Replacements in a nanobody designed against an actinomycete dehydrogenase/reductase

The target is a putative short-chain dehydrogenase/reductase (SDR) from Actinomycetes: MTLDGKSVVITGAATGIGRGITECVVKAGARVTLVGRREEPLRDLADRYGPAVAYVAQDVSAPGAAERIVATAADRFGGVDAVVNNAGLARFGRLDESDPALFDAMFAVNVRAPAELVRRALPHLRARRGSVVNISSVGAVLSMPGRSFYGATKAALNSLTRSLARELAPDVRVNAIMPGPVDTPMWNETGLDEAATERLRVDLRSSTPMGRFGEDTEIGRWVCMLLDPESSGWVTGALIPVDGGRTA

The starting nanobody, numbered sequentially along its chain: QVQLVESGGGLVQAGDSLRLSCAASGRTTYDFLEAWFRQAPGKEREFVAAILLSSGFTYYADSVRGRFTISKDNAKNTVNLRMNSLKSEDTAIYYCAAYRFDYDFFDEAEELIYYWGQGTQVTVSS

None of these binders has been made or assayed, so all structures and effects on binding are predictions.

Trial 1. With Y103I/F105V in CDR3, predicted affinity rises. Tyr103 lies against the target's Trp187 and Leu204, whereas isoleucine keeps Leu204 and reaches Pro181 and Phe213. Val105 retains phenylalanine's partners, target Phe92 and Tyr150. Compact aliphatic side chains may fit these hydrophobic surfaces better, though neither replacement can be credited alone. The pair becomes the working design.

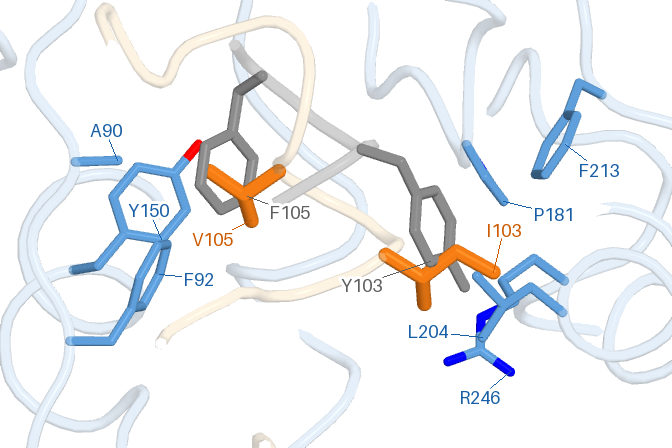
Y103I/F105V near target Phe92, Tyr150, Pro181, Leu204 and Phe213, with old side chains gray, new ones orange and target residues blue. Only one of the repeated predictions is pictured each time, with dashes for its possible hydrogen bonds; some don't hold up in repeat predictions, and the text doesn't count them.

Trial 2. Y99G/F106L/D107V/E111V, all in CDR3, sends computed binding sharply down. In the working design, Tyr99 hydrogen-bonds to the backbone of target Thr190, Phe106 rests on Thr184, Met186 and Trp187, Asp107 meets Ile17, and Glu111 grazes Met186. The variant has no reliable placement, so the cause cannot be localized.

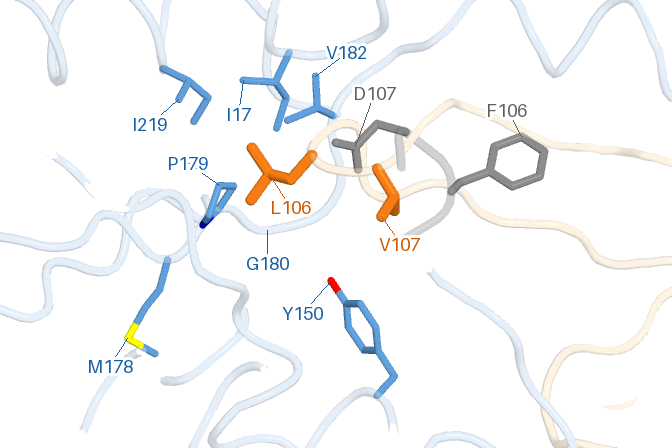
F106L/D107V laid onto the earlier design's pose, near target Ile17, Tyr150 and Val182.

Trial 3. Under L52Y/Y59F/V105L/L112N, predicted affinity falls steeply. In CDR2, Leu52 covers target Leu200 and Leu204, and Tyr59 hydrogen-bonds to Asp203. In CDR3, Val105 meets target Phe92 and Tyr150, and Leu112 meets Met186 and Thr190. Removing the Tyr59 hydroxyl or making position 112 polar could be costly, but no dependable pose emerges to show it.

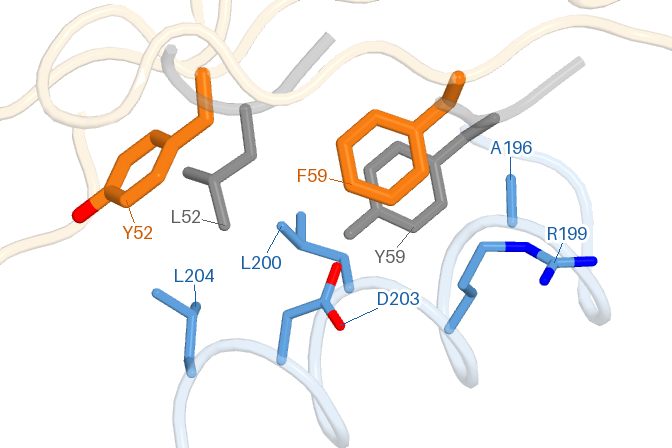
Y59F and L52Y beside target Arg199, Leu200, Asp203 and Leu204.

Trial 4. I113F, in CDR3, lowers computed binding. Ile113 has no stable partner, and phenylalanine only brushes target Met186. The neighbouring Leu112 loses target Thr190, while the binder's Asp107 gains a hydrogen bond to Tyr150. The ring may disturb the loop, though these mixed changes offer no clear explanation.

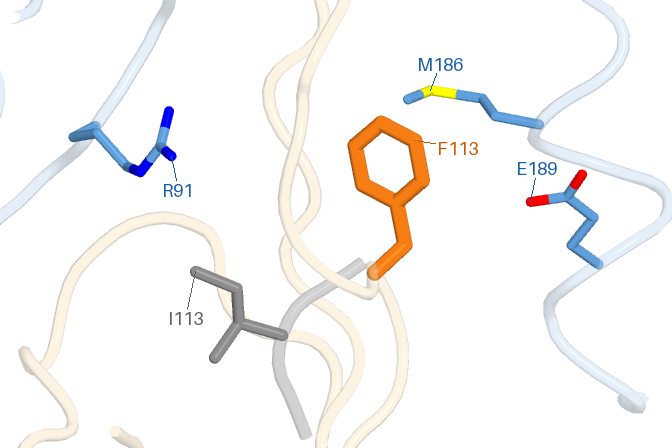
I113F with target Arg91, Met186 and Glu189.

Trial 5. Predicted affinity drops substantially with D102Q/Y114F in CDR3. Asp102 forms a salt bridge with target Arg147, whereas neutral glutamine hydrogen-bonds to Arg91 in a shifted pose. Phe114 still lies on target Thr190 but lacks the hydroxyl that bonds to the backbone of Glu189 and Thr190. Either lost polar anchor could be responsible.

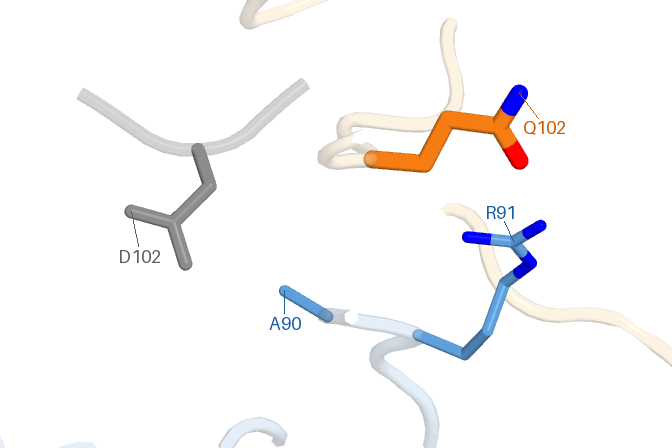
D102Q near target Ala90 and Arg91, with the old binder laid onto the new pose.

Trial 6. For the CDR3 pair E108P/E111G, computed binding goes down. Glu108 hydrogen-bonds to target Tyr150 and pairs with Lys154; proline can do neither and sits against Thr15 and Gly16. Gly111 gives up only a marginal contact with target Met186. The lost Glu108 interactions are a plausible cause, although both replacements also alter backbone flexibility.

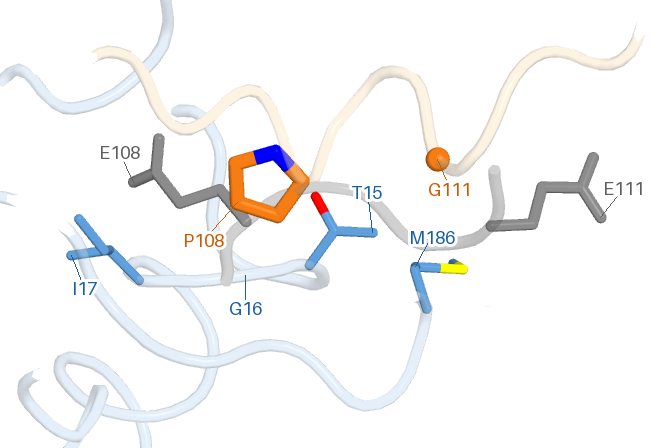
E108P/E111G near target Thr15, Gly16, Ile17 and Met186, with the old binder laid onto the new pose.

Trial 7. D102R/A109S/L112Y/Y114S, again in CDR3, brings a large fall in predicted affinity. Arginine puts a positive charge where Asp102 pairs with target Arg147, which may cause repulsion. The other replacements alter side chains resting on target Met186 and Thr190 and remove Tyr114's hydrogen bonds. The variant's pose is too uncertain to separate these effects.

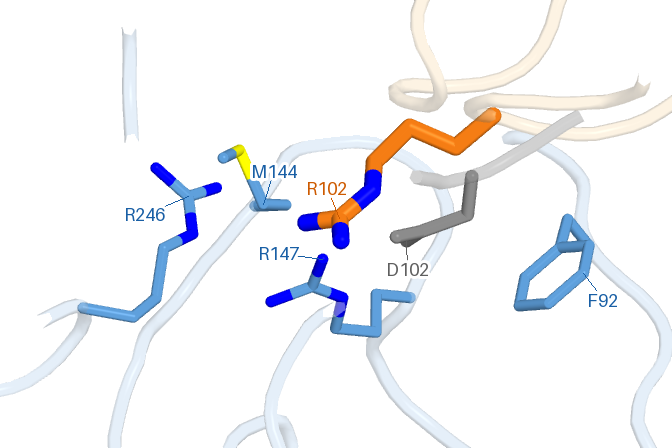
D102R laid onto the earlier design's pose, among target Phe92, Met144, Arg147 and Arg246.

Trial 8. R100V leaves computed binding about level. Arg100, in CDR3, lies against target Phe92 and hydrogen-bonds to its backbone, while valine makes no lasting contact. Those interactions apparently contribute little on balance, and the working design keeps arginine.

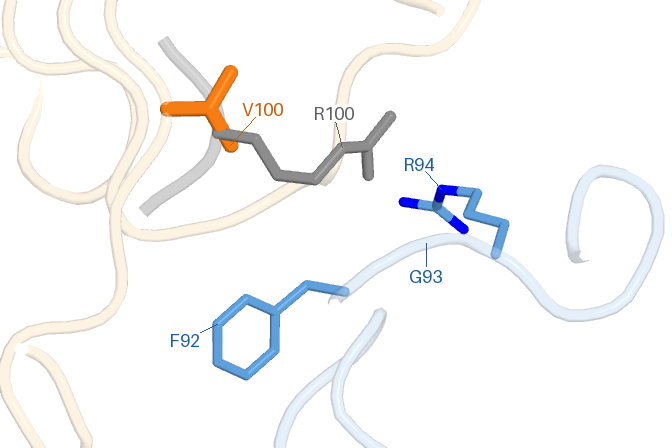
R100V beside target Phe92, Gly93 and Arg94.

Trial 9. With E34M/Y99L/F101I/F106M, predicted affinity goes up. Position 34, in CDR1, has no steady target partner before or after. In CDR3, Leu99 gives up tyrosine's hydrogen bond to target Thr190, Ile101 keeps Trp187 but loses Leu204, and Met106 keeps Met186 and Trp187 but loses Thr184. These losses do not explain the gain, which might arise from better packing within the nanobody. All four replacements enter the working design.

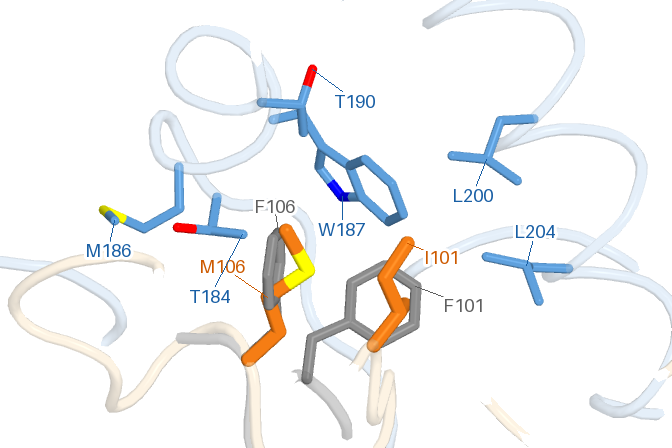
F106M and F101I near target Thr184, Met186, Trp187 and Leu204.

Trial 10. Computed binding falls heavily with F57D/D102G/A109D/L112Y. In CDR2, Phe57 rests on target Asp203, so aspartate brings two negative charges together. In CDR3, Gly102 abandons the salt bridge to target Arg147, and Tyr112 keeps Met186 but leaves Glu189 and Thr190. The pose moves, and the binder's Asp104 separates from Arg246. A new bridge from Asp109 to target Arg37 evidently does not compensate.

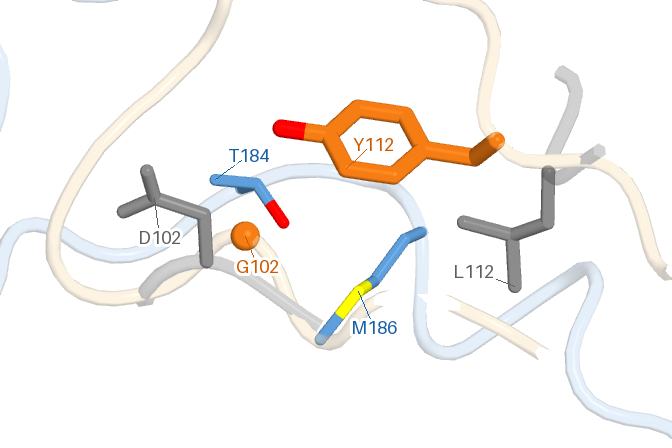
L112Y and D102G near target Thr184 and Met186, with the old binder laid onto the new pose.

Trial 11. M106R, in CDR3, makes predicted affinity fall markedly. Methionine lies on target Met186 and Trp187, whereas arginine turns up beside Ile17 and Tyr150. The pose shifts, and the binder's Asp104 loses its salt bridge to Arg147. A charged side chain seems poorly suited to this hydrophobic patch.

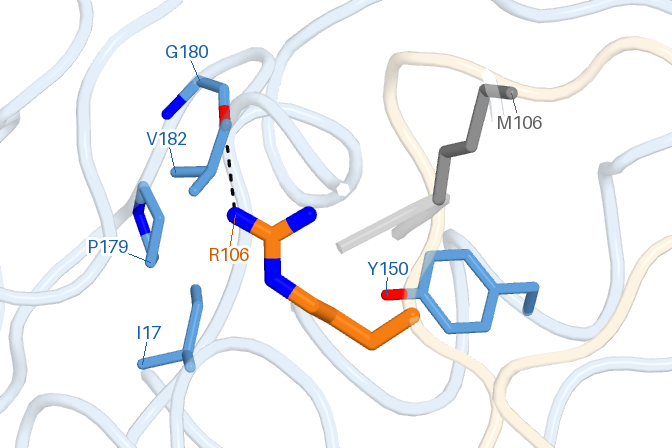
M106R near target Ile17, Tyr150 and Val182, with the old binder laid onto the new pose.

Trial 12. A109L, also in CDR3, raises computed binding. Alanine only skims target Met186, while leucine reaches the ring of Phe92. The binder's Ile101 also regains target Leu204, and Ile103 meets Arg246. The longer side chain probably buries more nonpolar surface and may settle the loop. Leu109 joins the working design.

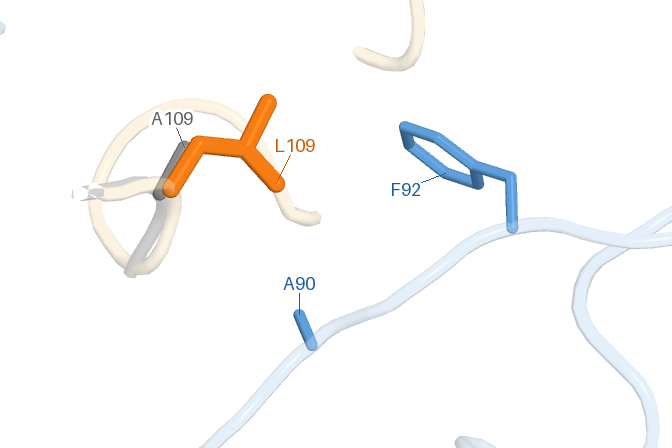
A109L beside target Ala90 and Phe92.

Trial 13. With R27T/D104W, predicted affinity falls a long way. Arg27, in CDR1, has only glancing contact with target Arg94 and Glu97, which threonine loses. Asp104, in CDR3, forms salt bridges with both Arg147 and Arg246 of the target. Tryptophan spreads further, onto Leu142, Met144 and Pro181, but cannot offset either charge, suggesting that charge pairing matters more here than contact area.

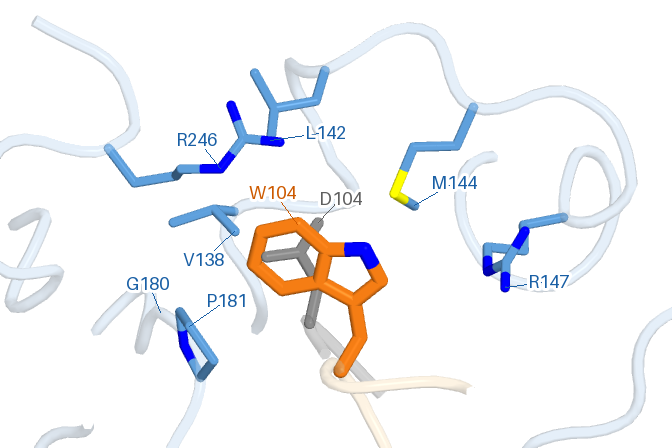
D104W among target Val138, Leu142, Met144, Arg147, Pro181 and Arg246.

Trial 14. The CDR3 set D102E/V105Q/M106Y/E111V takes computed binding far down. Glu102 keeps its charge but not the bridge to target Arg147. Polar Gln105 loses target Phe92 and Tyr150, Tyr106 leaves the Met186 and Trp187 patch, and Val111 grazes Met186 much as glutamate does. The pose shifts, probably because several anchors are disturbed together.

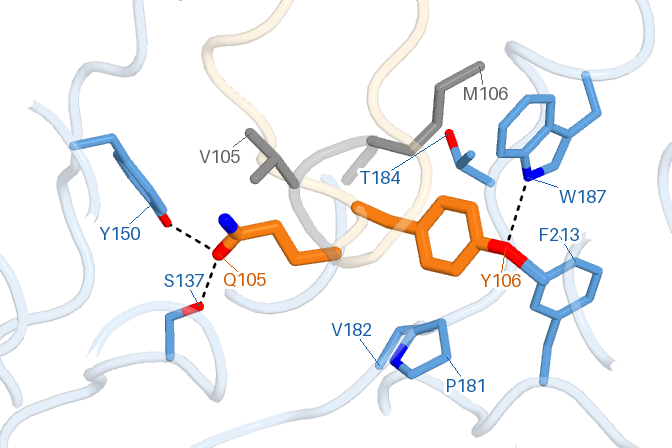
M106Y and V105Q near target Tyr150, Thr184 and Trp187.

Trial 15. Predicted affinity is essentially unchanged by V105I in CDR3. Both side chains are branched and nonpolar, and both touch target Phe92 and Tyr150, so the extra carbon seems to be tolerated without benefit. Valine stays.

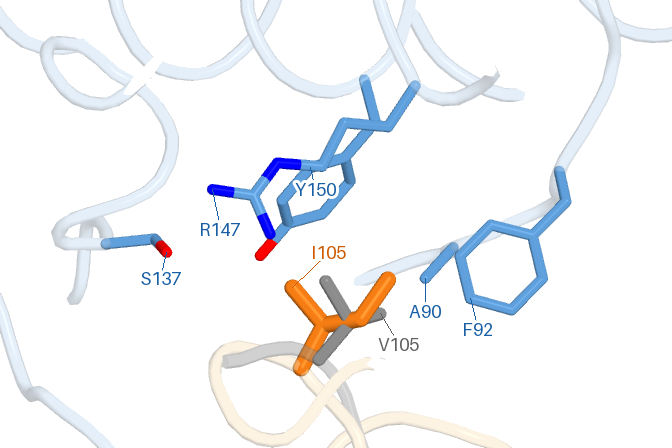
V105I with target Phe92, Arg147 and Tyr150.

Trial 16. Y30D makes no appreciable difference to computed binding. Tyr30, in CDR1, rests on target Pro145, while aspartate finds no steady partner. That contact appears dispensable, and the working design retains tyrosine.

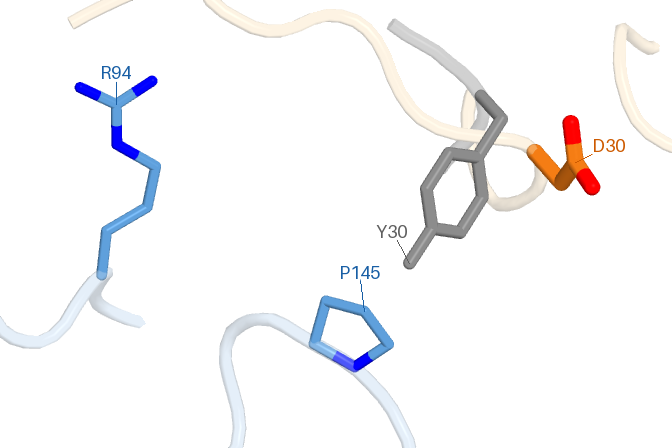
Y30D near target Arg94 and Pro145.

The best design is that of trial 12, which carries E34M/Y99L/F101I/Y103I/F105V/F106M/A109L. Its predicted affinity is far above that of the start, and its interface is modelled with confidence.

Its sequence is: QVQLVESGGGLVQAGDSLRLSCAASGRTTYDFLMAWFRQAPGKEREFVAAILLSSGFTYYADSVRGRFTISKDNAKNTVNLRMNSLKSEDTAIYYCAALRIDIDVMDELEELIYYWGQGTQVTVSS

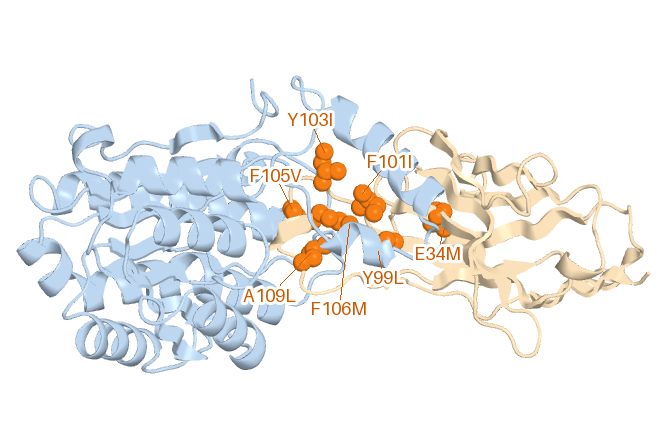
The final complex, with the target pale blue, the binder pale orange and side chains that differ from the start as orange spheres.

Against this target, the predictions favor a CDR3 that combines moderately sized hydrophobic side chains with well-placed acids. Ile101, Ile103 and Met106 cover the target surface around Met186, Trp187, Leu204 and Phe213. Valine or isoleucine at 105 and leucine at 109 meet target Phe92. Asp102 and Asp104 pair with target Arg147, Asp104 also with Arg246, and Glu108 with Lys154.

Around this core, the favored design keeps Leu112 and Tyr114 on target Thr190, and Leu52, Phe57 and Tyr59 along the target helix bearing Asp203. Support for these residues and for the acids is indirect, since they are replaced only in combinations. The side chains of binder Tyr30 and Arg100 appear to matter little.

The predictions argue most directly against arginine at 106 and phenylalanine at 113. They also discourage removing the acids at 102, 104 and 108, placing a negative charge beside target Asp203, and trading salt bridges for bulk.